Side-chain replacements in a nanobody against a T9SS C-terminal target domain-containing protein

The target was a T9SS C-terminal target domain-containing protein from Ignavibacteriota, possibly a single domain of it. Its site consisted of a loop with exposed hydrophobic residues and the neighbouring strands, where aromatic and charged side chains lay together. Every structure and effect on binding described here came from computation, with no experimental measurement.

Target sequence: MKLLVKYDPVENNDFSIIPKIFSLSQNYPNPFNPTTKIKYSLPIDARVNLIIYDILGREVKRLVSDEIIKAGNHTVEFNGTNLASGVYFYRLETDKFTDTKKMVLVK

Starting nanobody sequence: EVQLVESGGGLVQAGGSLRLFCAASGFTSERDVDAWLRQAPGKRREWVALIMYDGWREYADSVKDRFTISRDNAKNTVSLQMNSLKPEDTAIYFCARTDSSDQALWGQGTQVTVSS

Backbone model:
């Protein structure tokens, strides 16, 4: 248990201020109760939607709603306090990149 | 009024295949999201698969790599190809459609029975 405990490579990104690709990461924690964090990366400024859907495809929350977001790495917190336990999807949409991930709310 | 009607259910031996169809009558939108769910006797209704309005597909872990959801917009149908069936897949299968108004419509269900 050395000095490396104080050094978090995920938070220390000295080689890339602007990510090279679009990405949507798996939420953490997962399963979650009642909060989780969703990370995404933009290599260019983009118009972003980040929307939570239930298992029927109904929108339950818009975390980012049709906003111009600067290139970079982004983290959004999601709070599922008012939702039932179960599977949900989060979907990142831009004009050049779309991705969807599953997450599990356990209360 | 829009209705969903499932078909293709039946009795099949374990290891076999079945294809379910869900026919939607009336309205379609560009933002329809379709899902299959199932309910075994004495169990809660369980999500099986989803196809988003742009064709993105998601599956429950229990059926991944065995089941395939597809949509034919010209025929206004959704299908579920079920391969390598197990007795645990025995259930009533329901299709559901959510349109741009976030209203979910349900079919009446079709029975699938997998015998060992």
């Amino acid at each position: 248990m050395k000095l490396l405990v104080k050094y978090d490579p995920v938070e220390n990104n000295d080689f890339s201020i602007i990510p090279k690709i679009f990405s949507l990461s798996q939420n953490y924690p997962n399963p979650f109760n009642p909060t989780t964090k969703i990370k995404y990366s933009l290599p260019i400024d983009a118009r972003v939607n980040l929307i939570i859907y239930d298992i029927l495809g109904r929108e339950v929350k818009r975390l980012v709603s049709d906003e111009i977001i600067k290139a970079g790495n982004h983290t959004v917190e999601f709070n599922g306090t008012n939702l039932a336990s179960g599977v949900y999807f989060y979907r990142l949409e831009t004009d050049k990149f779309t991705d969807t991930k599953k997450m599990v709310l356990v209360k | 009024e829009v209705q969903l009607v499932e078909s293709g259910g039946g009795l099949v031996q374990a290891g076999g295949s079945l294809r379910l169809f869900c026919a939607a009558s009336g309205f379609t939108s560009e933002r329809d999201v379709d899902a299959w769910l199932r309910q075994a006797p004495g169990k809660r209704r369980e999500w099986v698969a989803l196809i988003m309005y742009d064709g993105w597909r998601e599956y429950a872990d229990s059926v991944k790599d065995r089941f395939t959801i597809s949509r034919d917009n010209a025929k206004n149908t959704v299908s579920l190809q079920m391969n390598s069936l197990k007795p645990e897949d025995t259930a009533i299968y329901f299709c559901a459609r959510t349109d741009s108004s976030d209203q979910a419509l349900w079919g009446q269900g079709t029975q699938v029975t997998v015998s060992s």

Residues are numbered sequentially along each chain, without an antibody numbering scheme. At the start, binder Val33, Leu37, Trp47, Thr98, Asp102 and Trp106 met the target loop from Ile55 to Glu59. The binder's CDR2 covered the strands, reaching target Tyr53, Phe89, Arg91, Glu93, Thr100 and Lys102. Each mutant was made from, and compared with, the best design so far, called the parent.

T98I, in CDR3, was predicted to diminish binding greatly. Binder Thr98 had hydrogen-bonded to the backbone of target Leu56 and rested against target Arg58, whereas the mutant could not be placed reliably. Isoleucine is branched like threonine but is larger and has no hydroxyl, so crowding or the missing bond may have been responsible.

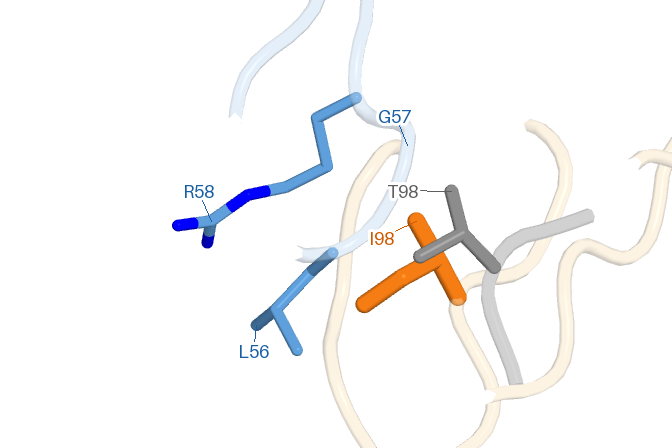
T98I, with the old side chain in gray, the new one in orange, and target Leu56, Gly57 and Arg58 in blue. The close-ups each come from a single predicted structure, whose polar contacts are dashed; the text follows the consensus of the predictions, so the two can differ.

With Y53S, in CDR2, computed binding went down. The binder's tyrosine had formed hydrogen bonds to target Tyr53, Arg91 and Glu93. Serine kept no stable contact, probably because its hydroxyl could not reach as far. Binder Trp56 gained packing against target Arg91, which did not make up the difference.

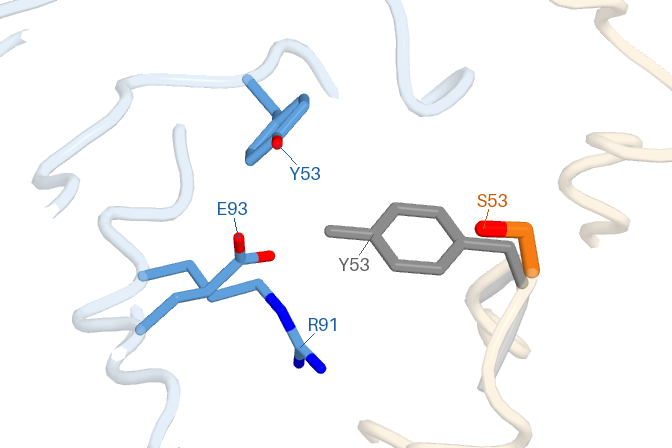
Y53S beside target Tyr53, Arg91 and Glu93.

The CDR2 mutant L50N ranked far lower than the parent. Binder Leu50 had lain against target Phe89, and with asparagine no dependable bound arrangement emerged. A polar amide was presumably a poor substitute for a hydrocarbon side chain next to that ring.

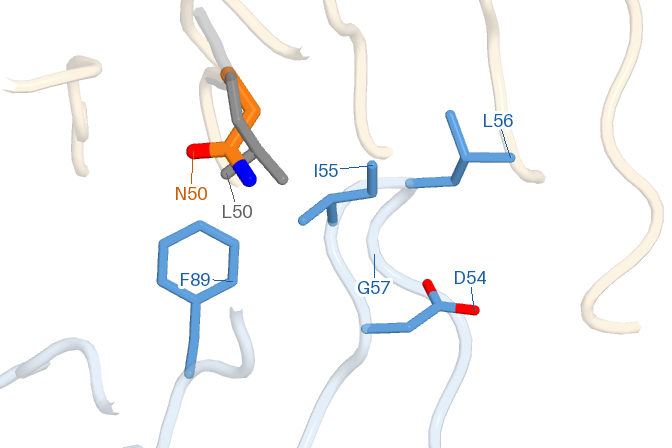
L50N with target Phe89 and the loop from Asp54 to Gly57.

D102E, in CDR3, was predicted to boost binding, and this mutant became the parent. Aspartate had touched target Arg58 and hydrogen-bonded to the backbone of target Glu59. Glutamate instead packed against Glu59, although the like charges stayed close. Elsewhere, binder Trp56 gained contact with target Phe89, and binder Glu58 with target Lys102. The longer side chain may have let the whole interface settle more closely.

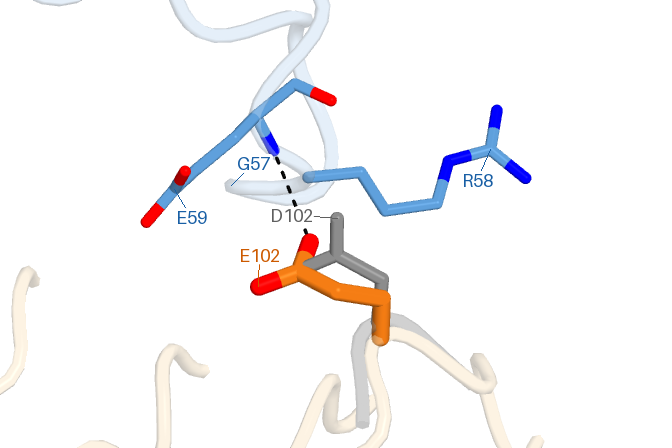
D102E next to target Gly57, Arg58 and Glu59.

Predicted affinity decreased sharply with A35L, in CDR1. Binder Ala35 had only grazed target Ile55 and Leu56, and the leucine mutant had no trustworthy pose. Although the neighbours were hydrophobic, there was probably too little room for much more than a methyl group.

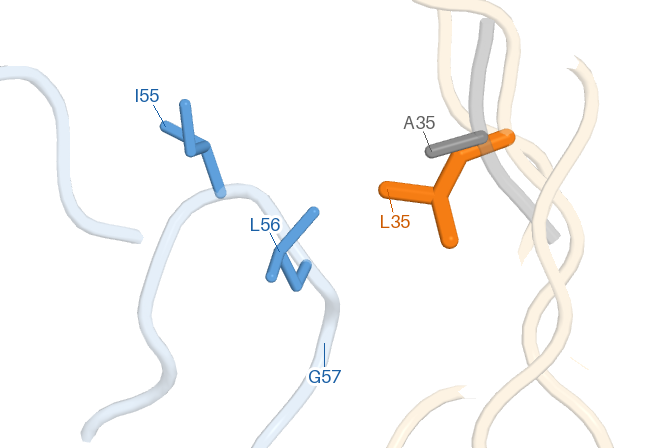
A35L facing target Ile55, Leu56 and Gly57.

L50K was predicted to be strongly deleterious. In this parent, binder Leu50 contacted both Ile55 and Phe89 of the target, while the lysine mutant's position was uncertain. As with asparagine, the likely cost was a polar group, here a charged one, in a hydrophobic patch.

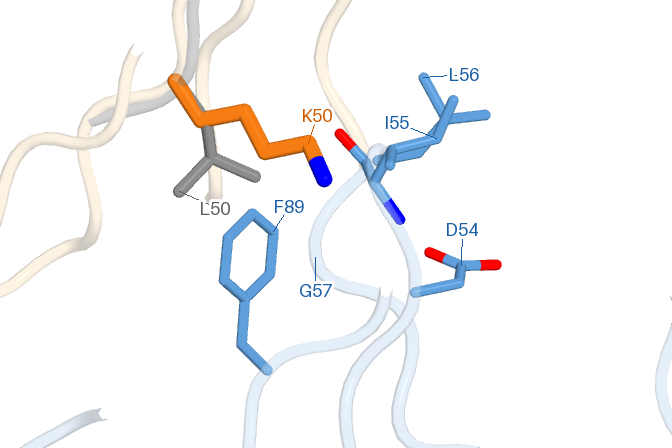
L50K laid onto the parent's pose, with target Ile55, Leu56 and Phe89.

Computed binding went far down with T98Y. Threonine's hydrogen bond to the backbone of target Leu56 and its packing on Arg58 gave way to an unreliable model. Tyrosine also has a hydroxyl, but carries it beyond a large ring, where it probably could not serve the same purpose.

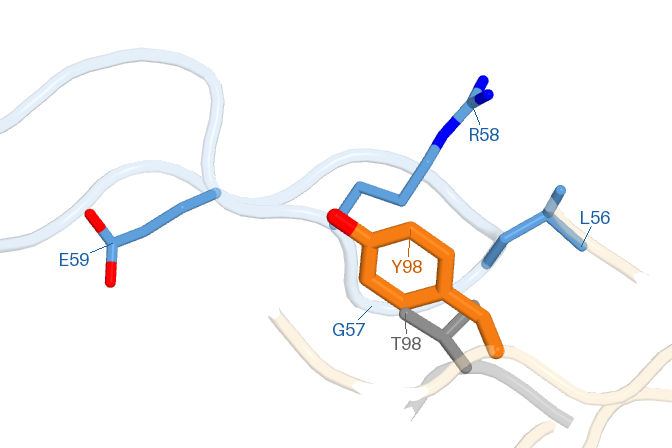
T98Y along the target loop from Leu56 to Glu59.

The E102Y mutant ranked lower. Tyrosine kept the packing that binder Glu102 had made against target Glu59, removed the pairing of like charges and added a hydrogen bond to that residue. These contacts looked favourable and did not explain the result.

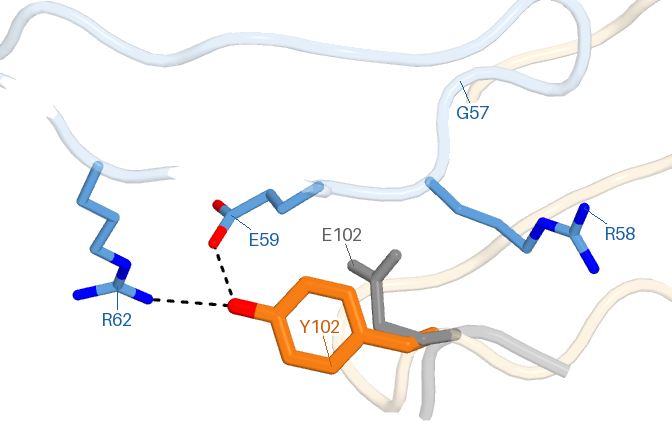
E102Y among target Gly57, Arg58, Glu59 and Arg62.

T98F was predicted to diminish binding severely. No convincing complex was obtained, so new contacts could not be assigned. Phenylalanine's side chain cannot hydrogen-bond to the backbone of target Leu56, and its ring was probably too bulky so close to the loop.

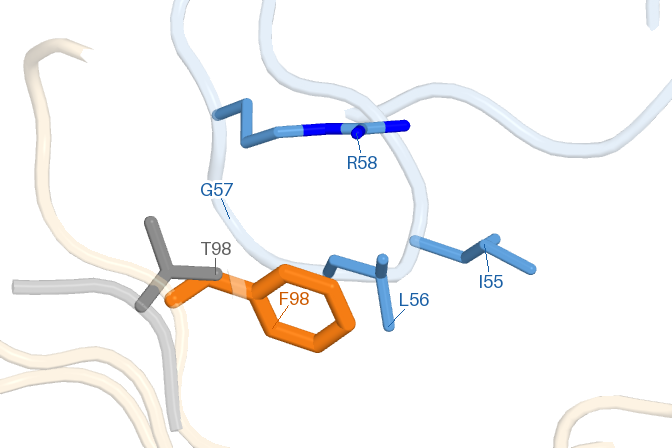
T98F laid onto the parent's pose, beside target Ile55, Leu56, Gly57 and Arg58.

For V33Y/E58D, spanning CDR1 and CDR2, predicted affinity decreased greatly. Binder Tyr33 kept valine's contact with target Gly57 and also reached target Tyr53. Binder Asp58 retained glutamate's salt bridge to target Lys102 but lost its packing on Phe89 and Lys102. Binder Leu50 also parted from target Ile55, and binder Met52 from target Tyr53. The new ring may have displaced its neighbours, or the shorter acid left a gap, but the two effects could not be separated.

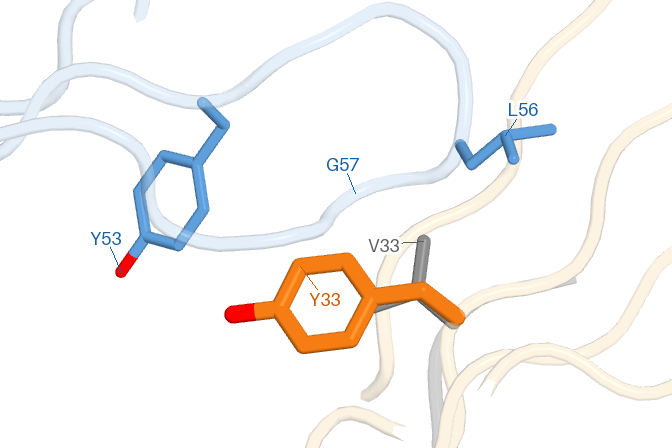
V33Y with target Tyr53, Leu56 and Gly57.

D54Q, in CDR2, ranked far below the parent. Binder Asp54 had formed a salt bridge with target Arg91, and the glutamine mutant could not be positioned with confidence. This suggested a need for the negative charge, although glutamine's extra length may also have mattered.

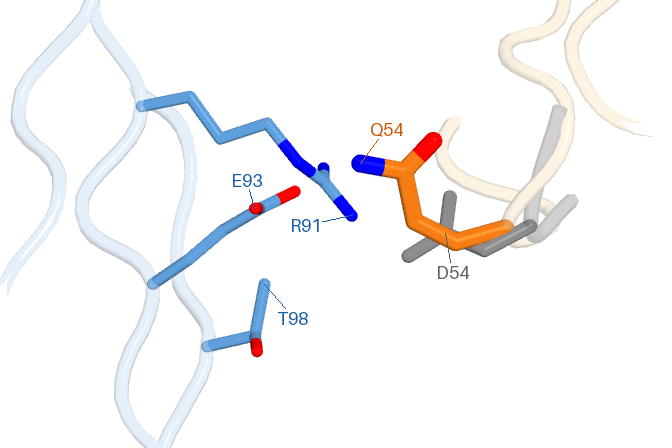
D54Q laid onto the parent's pose, near target Arg91, Glu93 and Thr98.

The CDR1 replacement R31N was predicted to be deleterious. Binder Arg31 had only brushed target Tyr53 and Glu93, and asparagine made no lasting contact. Packing of binder Trp56 on target Phe89 and of binder Glu58 on target Lys102 also disappeared. A long, positive side chain near Glu93 may have contributed more than its light contact suggested.

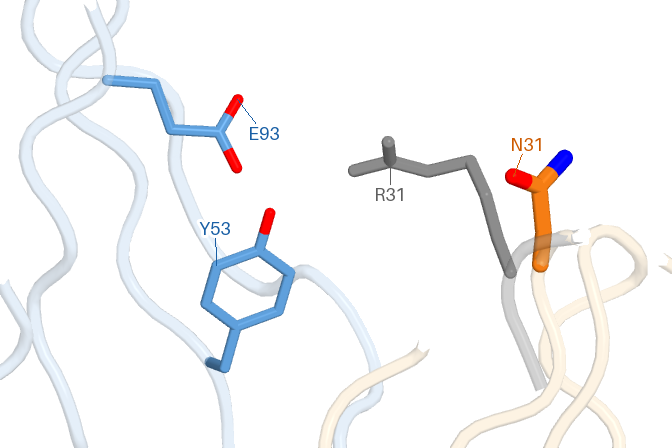
R31N opposite target Tyr53 and Glu93.

Computed binding went up with E58N/A104V, and both replacements were carried forward. Binder Asn58 still packed on target Phe89 and Lys102, with a hydrogen bond to Lys102 in place of the salt bridge. In CDR3, Ala104 had scarcely reached target Leu56, whereas valine sat against both Leu56 and Arg58. Binder Tyr53 also gained packing on target Arg91. Fuller hydrophobic cover of the loop was a plausible benefit, but neither replacement was tested alone.

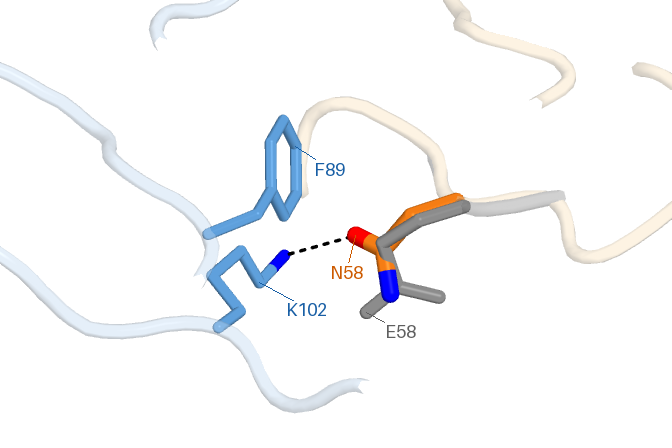
E58N beside target Phe89 and Lys102.

On the new parent, T98K was predicted to be highly deleterious. Binder Thr98 had still been bonded to the backbone of target Leu56, and lysine left the binding mode unresolved. Its length probably fitted poorly, and its positive charge may have been repelled by target Arg58.

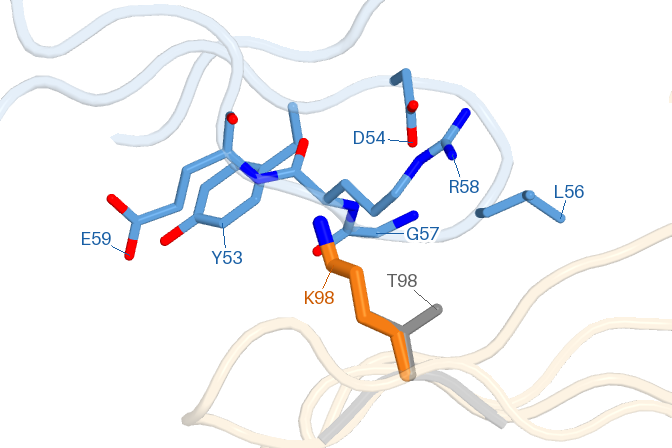
T98K laid onto the parent's pose, with target Asp54, Leu56, Gly57 and Arg58.

The double mutant T98V/E102W ranked far lower. The parent's Thr98 and Glu102 had hydrogen-bonded to the target backbone at Leu56 and Glu59, respectively, and the mutant gave no credible pose. Valine is nearly threonine's shape without the hydroxyl, so the result was consistent with a need for that group. However, the bulky tryptophan could equally have been responsible.

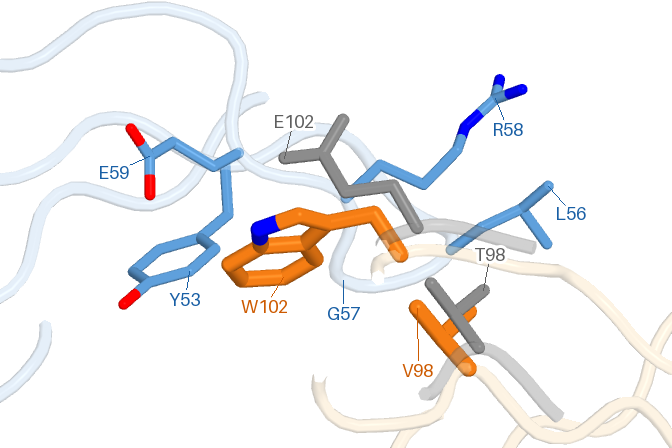
T98V/E102W with target Tyr53 and the loop from Leu56 to Glu59.

Y53H/Y59N, in CDR2, was predicted to be about neutral, and the parent was retained. Histidine only lightly touched target Arg91 and Glu93, to which binder Tyr53 had hydrogen-bonded. Binder Asn59 kept the backbone hydrogen bond to target Lys102, a kind of contact that depends little on the side chain. The contacts did not show why losing the Tyr53 bonds cost so little, and compensation between the replacements remained possible.

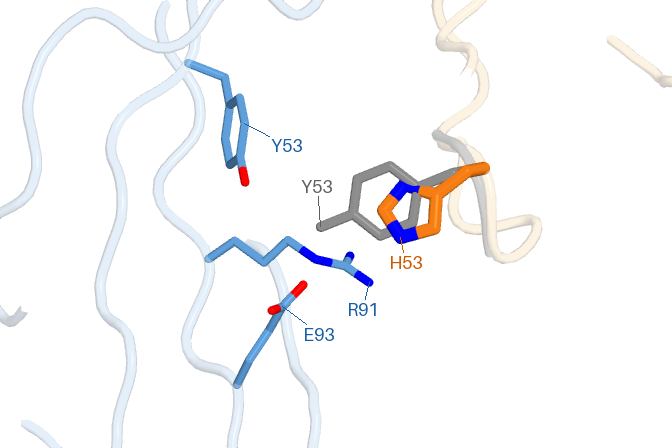
Y53H near target Tyr53, Arg91 and Glu93.

Predicted affinity increased with M52F, in CDR2, making this mutant the parent. Like methionine, phenylalanine lay against target Tyr53 and Arg91, and framework Trp47 of the binder gained a hydrogen bond to the backbone of target Ile55. A flat, rigid ring may have fitted the tyrosine and arginine better than a flexible chain did.

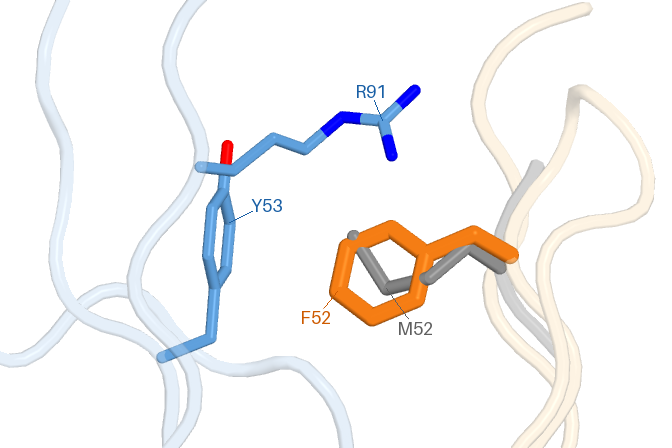
M52F against target Tyr53 and Arg91.

When Y53S was made on this parent, computed binding went down steeply. Serine again held no steady contact, giving up tyrosine's hydrogen bonds to target Arg91 and Glu93 and its packing on Arg91. A salt bridge from binder Arg31 to target Glu93 was lost too, as was the bond from binder Trp47 to target Ile55. The penalty was larger than before, perhaps because more of the interface now depended on the ring.

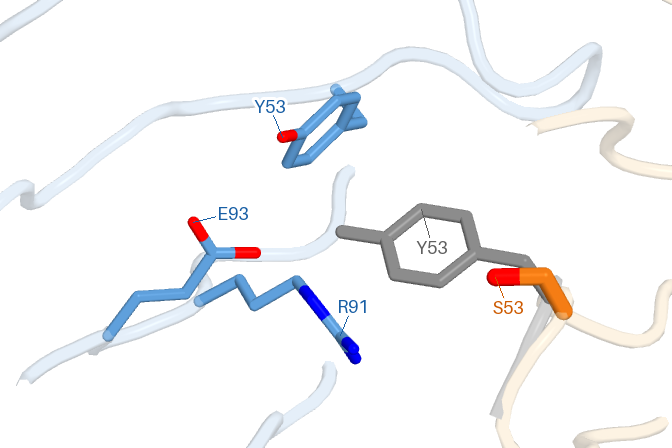
Y53S shown with target Tyr53, Arg91 and Glu93.

F52I was predicted to diminish binding greatly. Isoleucine stayed against target Arg91 but no longer reached target Tyr53. Binder Trp47 lost its hydrogen bond to target Ile55, and binder Thr98 its packing on target Gly57. Hydrophobicity alone seemed insufficient, since methionine and phenylalanine had both spanned Tyr53 and Arg91 while the shorter, branched isoleucine did not.

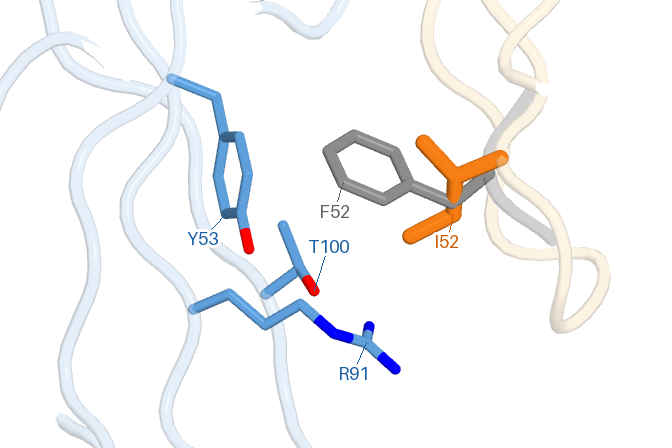
F52I with target Tyr53, Arg91 and Thr100.

The best design overall was M52F/E58N/D102E/A104V. It ranked far higher than the starting nanobody, and its interface was predicted with confidence.

Final nanobody sequence: EVQLVESGGGLVQAGGSLRLFCAASGFTSERDVDAWLRQAPGKRREWVALIFYDGWRNYADSVKDRFTISRDNAKNTVSLQMNSLKPEDTAIYFCARTDSSEQVLWGQGTQVTVSS

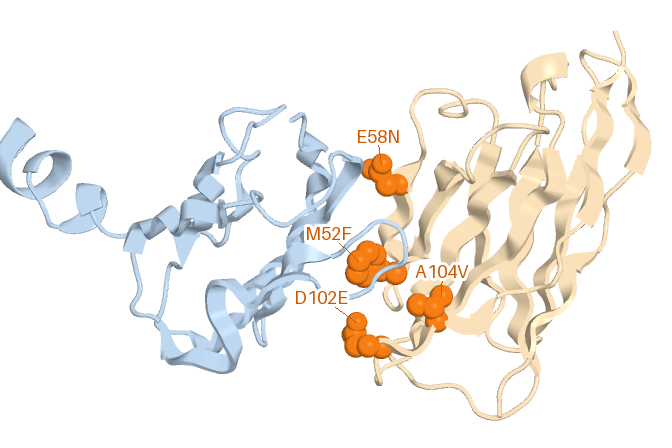
The whole final complex, with the target in pale blue, the binder in pale orange and the side chains that differ from the start as orange spheres.

At the target loop, the predictions favoured close hydrophobic cover around a small polar anchor. Binder Leu37, Val104 and Trp106 surrounded target Leu56, binder Trp47 met target Ile55 and Phe89, and binder Leu50 also lay on Phe89. The anchor was binder Thr98, bonded to the target backbone, and every mutant that replaced it ranked far lower. Alanine was preferred to leucine at binder position 35. At position 102, glutamate was preferred to aspartate or tyrosine despite the nearby target Glu59.

On the strands, the predictions favoured aromatic rings and complementary charges. Binder Phe52 spanned target Tyr53 and Arg91, and binder Tyr53 bonded to target Arg91 and Glu93, with histidine tolerated there in a double mutant. Binder Asp54 paired with target Arg91, and binder Arg31 with target Glu93. Binder Trp56 covered target Phe89 and Thr100, while a neutral Asn58 and the backbone at position 59 served for target Lys102. The changes to avoid in the binder, by these predictions, were added bulk at 35 or 98, polar side chains at 50, a short branched residue at 52, serine at 53, and loss of the charged residues at 31 or 54.